The starting design is an 87-residue minibinder that lies against PxpB, a 5-oxoprolinase subunit from Actinomycetota, using two helices and the loop between them.

Target sequence: MLRSFDGSTAEANAAARALSDEVTAARFTEVADVVPGARTVLVELVPGTEPSAGLIRALEADEAQPQRGAGRRHEIAVTYDGEDLAEVAASCRMRPFEVVELHSRAEYTVAFIGFQPGFPYLLGLPPELAVPRLASPRVKVPAGSVAIAGEYSGIYPDATPGGWRLIGRTDTVLFDAESTPPTTLQPGDVVRFVPA

Starting binder: SKQREKDLEEVIEEMKAYVFYEFVPLEMEGTLTASRKETKEKMEKIIEKLLKLVKKKFKEILGMTKEEKRKVMKEMLKEIMEEVMEE

Computed backbone of the complex, before any changes:
């Protein structure tokens, strides 16, 4: 079952997170998983079950903004020596130190966790830094790479392929399968980057 | 030659990177409609189909230049992805 929201990315994502929290809190027995995305909520049903009328009503509701408090706050130390920092600065018609100031002064909300375990899609990137991702991905982006693409900042938790623009690196651990929860960041959490 | 085999391996790794890359815009736009498990399975299926085709045409592809290998395998990948994403 899928619910989508319109509007700005920030508005749609806030609505998606609110609905995801509400459905999770209701503890529907037919629900196997609730997955918030950028502007969607995906509800997976237990195999062989039908959605209850209550679940259908919850997913179709146009309720007000969430009343939950902000998630946890994180300060993430960043060394701004990313491979693409100079090129991003040139594309944005600014100096590298101005990219660092804009990126680190912003307050980010974790919109959702991507299909890469622990990869946070962070909303709050200053529009001046909105650059397209690379035309072709790198085969291997180093673990801890701090990056930007479009409206988002993000952090590569592991060494994986990727084509977001690399502006820095962090030693912060974002995913550990042995931890509970295994991801450091959760949707709704707040992130600030601190230049190291 | 060893160089031609190395070039083939490198281009295969480039194509695997493209598979991951094609799912990123769907996440960013909020249009991904499958679970993380289903998405991973689709990516693995696409990679599997690509490797089977490369193996089937191994001698032909091995004899190409590195740029020809890229072009051919990118086209194979495009067709495979269209097929798998329409399931």

The binder's first helix runs from a target loop around P137 to strands bearing Y121 and Y152. Its connecting loop passes target L2 and E44, and both helices gather around target F115, an aromatic residue in another loop. Every structure and outcome here comes from prediction rather than measurement. Each round alters the parent sequence, meaning the best design so far.

## Round 1: Y18->E/T31->K

What does Y18->E/T31->K do by adding charges to the first helix and the loop? It comes out ahead in the prediction, and both swaps are kept. Like the tyrosine, E18 hydrogen-bonds to target S136 and touches P137, while position 31 has no lasting partner before or after. Binder Y21 gains a hydrogen bond to the backbone of target G163, and binder S35 loses its bond to E44. Neither swap can be credited alone.

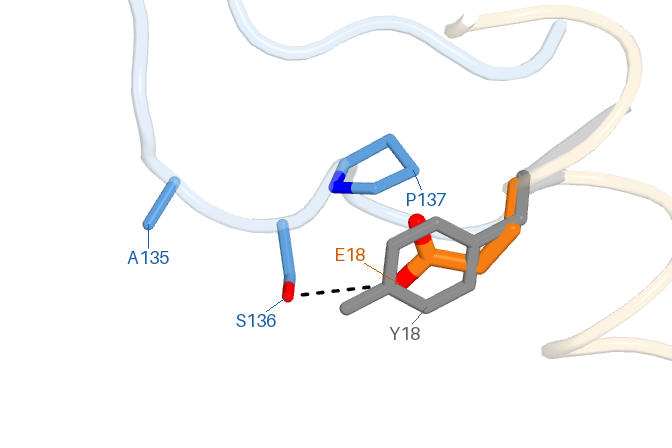
Y18->E beside target A135, S136 and P137, with the old side chain gray, the new one orange and target residues blue. Dashes in these pictures mark polar contacts in a single prediction; the discussion ignores those that don't recur across predictions.

## Round 2: Y21->W/V24->E

How does the first helix take Y21->W/V24->E? The prediction comes out about level, so the parent sequence stays. E24 keeps valine's contact with target W164 and adds a salt bridge to R133. Tryptophan covers much the same surface as Y21 but lacks its hydroxyl, and the hydrogen bonds to the backbone of target L134 and G163 disappear. Gains and losses may cancel.

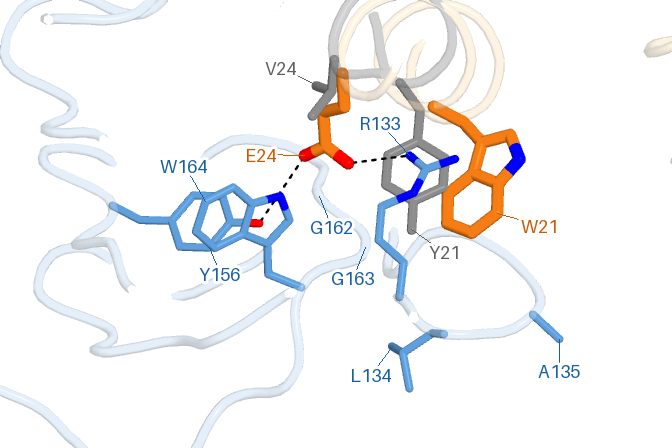
Y21->W/V24->E among target R133, L134, A135, Y156, G162, G163 and W164.

## Round 3: E13->L/Y21->I

What about two aliphatic side chains in that helix, E13->L/Y21->I? This variant falls far behind in the prediction and cannot be placed reliably on the target. E13 only grazes target V139, whereas Y21 lies against R133 and P137 and hydrogen-bonds to the target backbone. Losing that ring is the likelier cause, though the swaps are not tested separately.

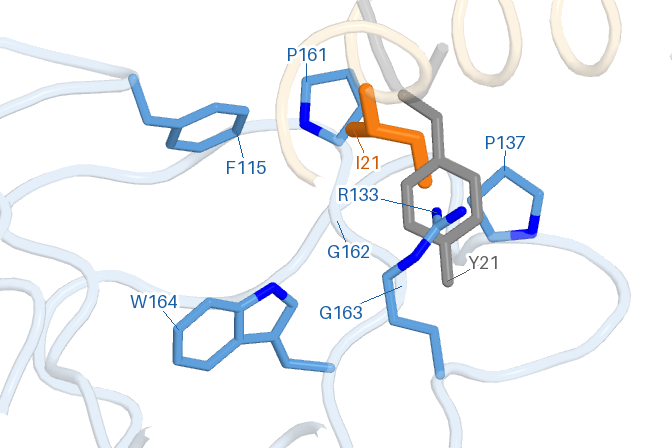
Y21->I with target residues including R133, P137, G163 and W164.

## Round 4: E13->R/E14->F

Does it matter if E13->R/E14->F replaces two glutamates in the first helix? The pair comes out far behind in the prediction, with no dependable binding arrangement. Both glutamates merely brush target V139, so their contacts do not explain a drop this large.

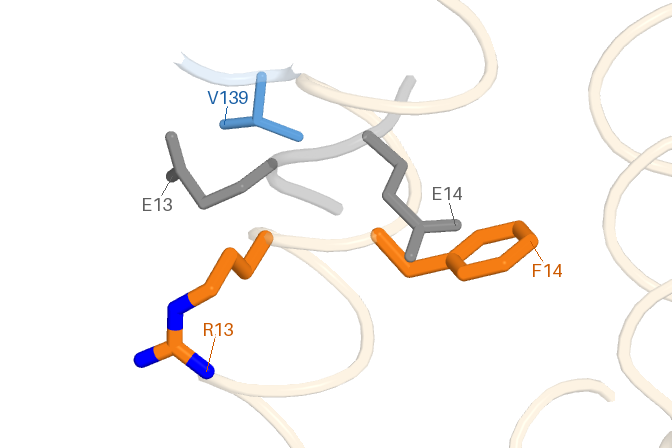
E13->R/E14->F near target V139, overlaid on the parent's pose.

## Round 5: E27->I

How does E27->I, late in the first helix, fare? It lands far behind in the prediction, and its position on the target becomes uncertain. E27 nestles among target F112, G114, F115 and Y121, hydrogen-bonding to Y121 and the F115 backbone. The surroundings are aromatic, but they appear to need a hydrogen-bond acceptor, which isoleucine's side chain cannot supply.

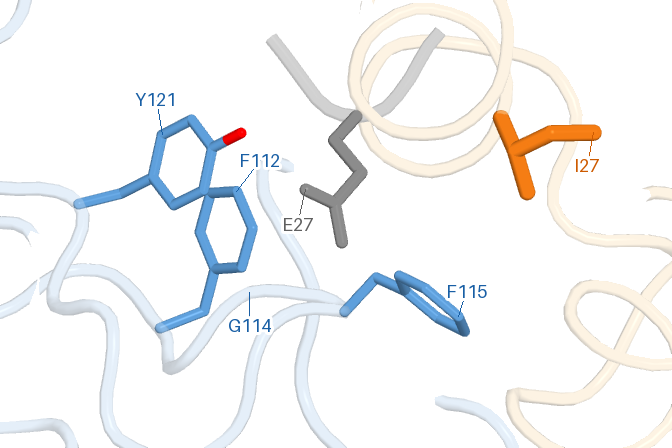
E27->I overlaid on the parent's pose, with target F112, G114, F115 and Y121.

## Round 6: R36->T/M43->E

What follows from R36->T/M43->E in the second helix? The prediction puts it far behind, without a trustworthy placement. In the parent sequence both residues touch target F115, and R36 hydrogen-bonds to the backbone of I113 and G114. Threonine is probably too short for those bonds, and glutamate would put a charge beside a nonpolar ring. Either or both could be responsible.

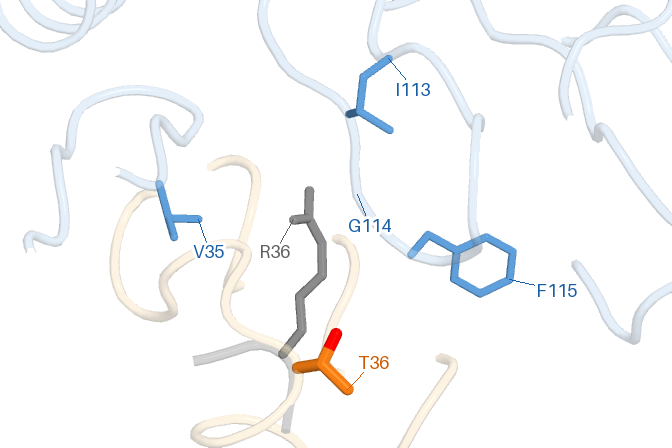
R36->T beside target V35, I113, G114 and F115.

## Round 7: S35->T

Does the extra methyl group of S35->T make a difference in the binder's loop? The two designs finish roughly even in the prediction, and serine stays. Threonine rests more fully against L42 and E44 on a target strand, which serine only skims, but the added contact brings no clear benefit.

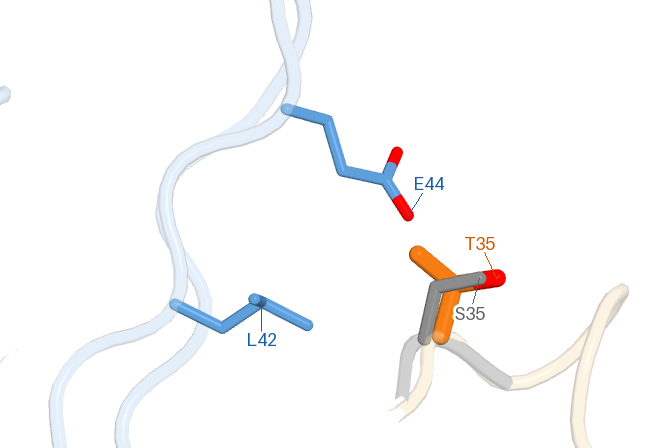
S35->T next to target L42 and E44.

## Round 8: A34->M

And a longer side chain next door, A34->M? It comes out ahead in the prediction and joins the parent sequence. Methionine, like alanine, makes only glancing contact with target L42. Elsewhere, binder F20 picks up target Q116, so the effect may be indirect; the contacts at position 34 do not account for it.

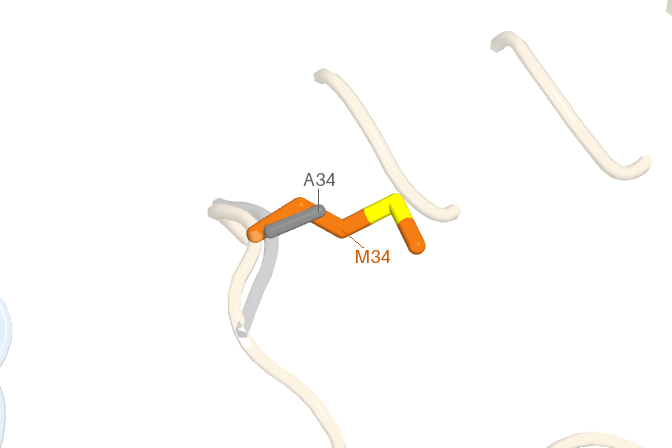
A34->M, with no target residue near enough to be drawn.

## Round 9: M28->F

What happens when M28->F puts a ring near the end of the first helix? It comes out behind in the prediction. Phenylalanine keeps methionine's partners, target Y121, A149, Y152 and W164, and adds G150. However, binder F23 and V24 lose touch with target F115, and F20 with Q116. The rigid ring may nudge the helix out of place where flexible methionine adapts.

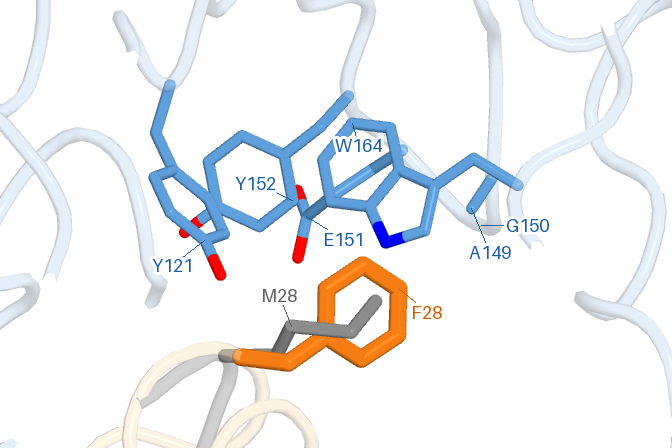
M28->F among target Y121, A149, G150, E151, Y152 and W164.

## Round 10: F23->A

Where does trimming the first helix with F23->A leave the design? It ends up behind in the prediction. Alanine still reaches target F115 but offers much less nonpolar surface than phenylalanine, a plausible cost. Contacts also shift farther along the helix, where binder E18 loses its hydrogen bond to target S136 and Y21 gains one to the A135 backbone.

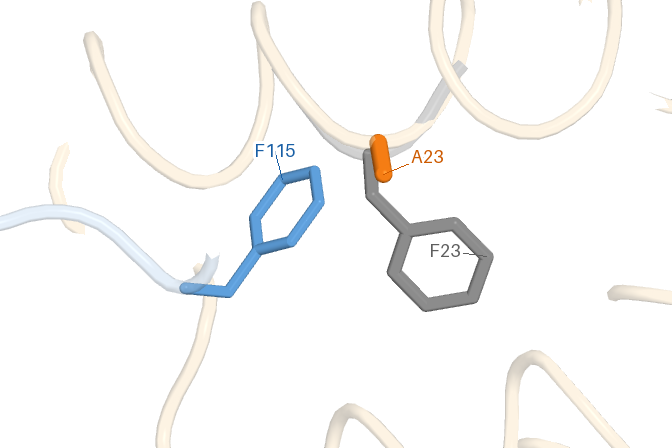
F23->A beside target F115.

## Round 11: A17->L

How does added bulk in the same helix, A17->L, compare? It comes out far behind in the prediction. Leucine meets target V139 and P161 just as alanine does, but binder E18 loses its hold on S136 and P137, and Y21 parts from G162. The larger side chain probably props the helix away from these target loops.

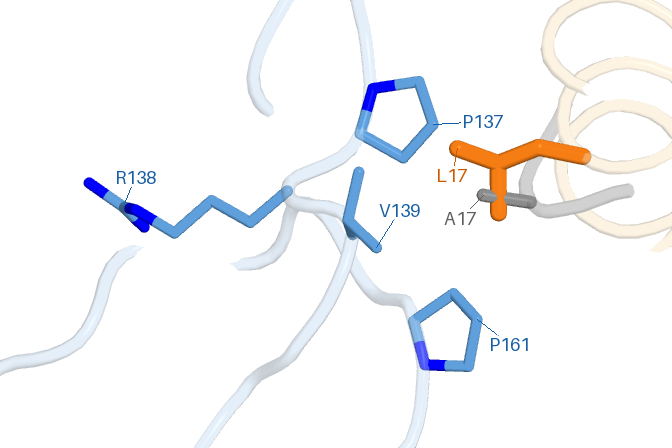
A17->L with target P137, R138, V139 and P161.

## Round 12: G30->M

What if G30->M gives the loop's glycine a side chain? The variant drops far behind in the prediction, and no convincing complex emerges. G30 sits just within reach of target A38, R39 and T40. Methionine may not fit there, or the binder's loop may need a backbone bend that glycine adopts most easily.

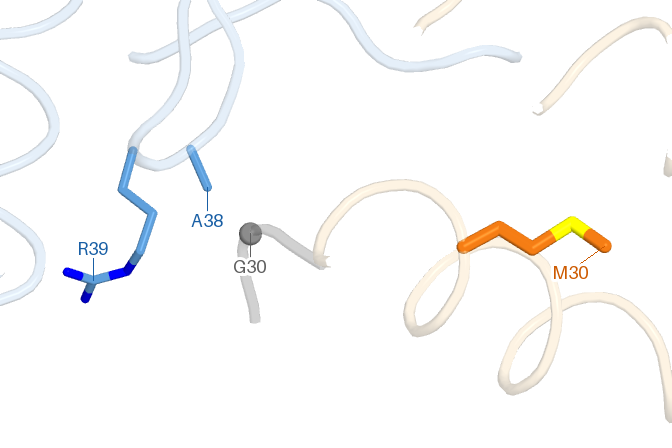
G30->M near target A38 and R39, overlaid on the parent's pose.

## Round 13: E18->I/P25->G

Which way does E18->I/P25->G, both in the first helix, move the design? It comes out ahead in the prediction, and both swaps carry forward. Isoleucine gives up glutamate's hydrogen bond to target S136 and only grazes P137, while glycine retains little of proline's contact with R133. Binder Y21 also loses some contacts, but A17 now meets target P137, M28 reaches R133 and L32 touches F115. Removing a proline, which strains helices, may let the binder settle differently, although this round alone cannot separate the swaps.

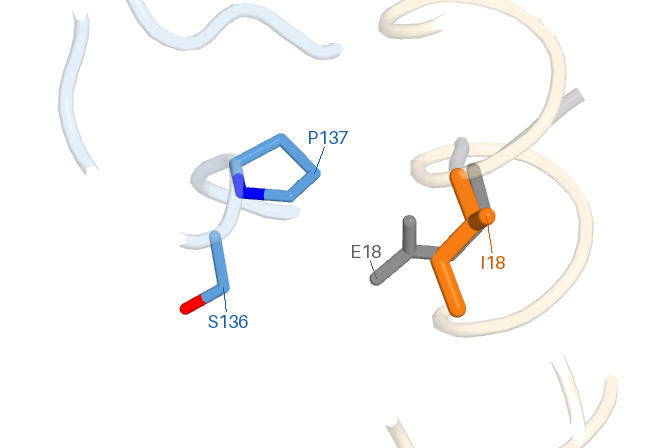
E18->I beside target S136 and P137.

## Round 14: F20->L/T33->K

What comes of F20->L/T33->K, in the first helix and the loop? The prediction is about a tie, and neither swap is kept. Leucine holds phenylalanine's contacts with target F115, Q116 and P161 but not T160, and lysine lies against target L2 as threonine does. Preserving most of the contacts seems to be enough.

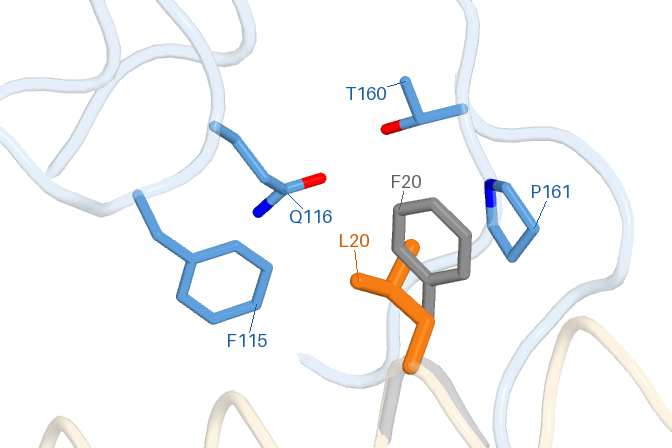
F20->L among target F115, Q116, T160 and P161.

## Round 15: I18->E

How does returning glutamate to the first helix with I18->E turn out? It comes out ahead in the prediction and becomes the parent sequence. E18 rests more fully on target P137 than isoleucine does, though the S136 hydrogen bond does not return. A polar residue may simply suit this lightly engaged position. The design now differs from that of round 8 only by P25->G, so the predicted gain between those two belongs to that swap.

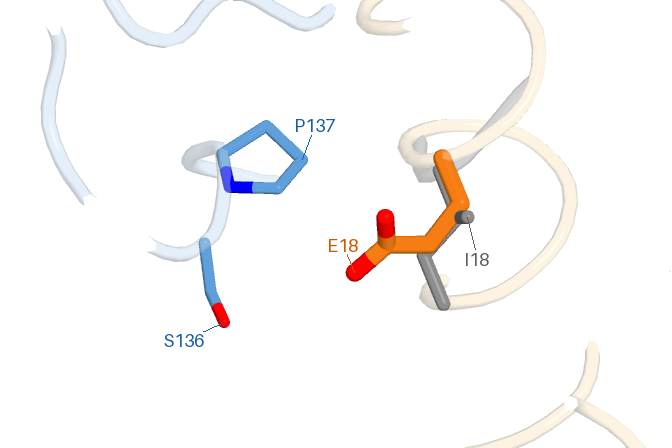
I18->E next to target S136 and P137.

## Round 16: F20->Y/K40->M

What does a swap in each helix, F20->Y/K40->M, bring? It comes out about level in the prediction, leaving the parent sequence unchanged. Tyrosine keeps phenylalanine's partners, target F115, Q116, T160 and P161. Methionine reaches F115 where lysine has no stable contact, but that ring may already be well enough covered.

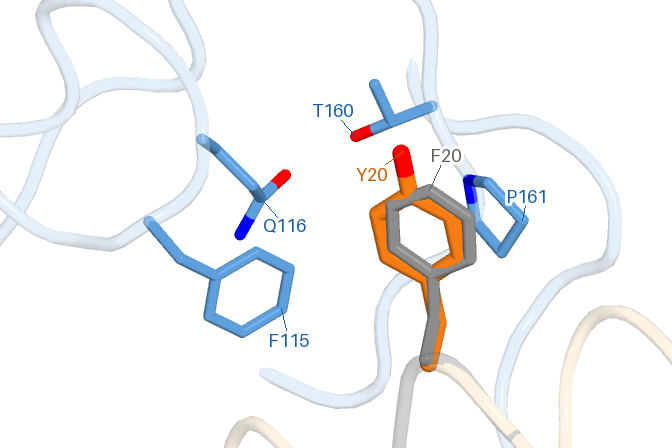
F20->Y among target F115, Q116, T160 and P161.

## What this target wants

The best design is the one from round 15. It carries Y18->E/P25->G/T31->K/A34->M and comes out far ahead of the start in the prediction, with a confidently modelled interface.

Final binder: SKQREKDLEEVIEEMKAEVFYEFVGLEMEGKLTMSRKETKEKMEKIIEKLLKLVKKKFKEILGMTKEEKRKVMKEMLKEIMEEVMEE

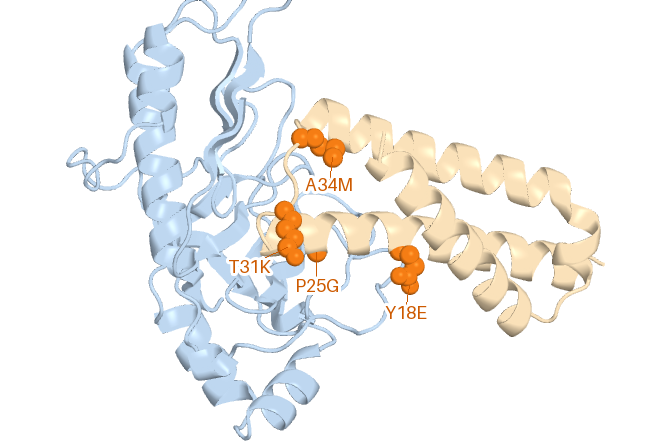
The final complex, with the target pale blue, the binder pale orange and side chains that differ from the start as orange spheres.

The predictions favor a binder that surrounds target F115 with largely nonpolar side chains, here F20, F23, V24, T39 and M43, while E27 and R36 hydrogen-bond to the backbone at and beside it. They favor an aromatic residue at binder position 21 against target R133 and P137, and flexible methionine at 28 near Y152 and W164. Small residues suit binder positions 17 and 30. Glycine is preferred to proline at 25, glutamate to isoleucine at 18, and methionine to alanine at 34. Positions 20, 33, 35 and 40 tolerate the swaps tried.

The predictions disfavor bulk at 17 or 30, a phenyl ring at 28, trimming F23, and a hydrophobic replacement for E27. They also go against the paired swaps that remove E13 with Y21, E13 with E14, or R36 with M43. An added contact does not by itself improve predicted binding, so judge each swap by what happens across the whole interface.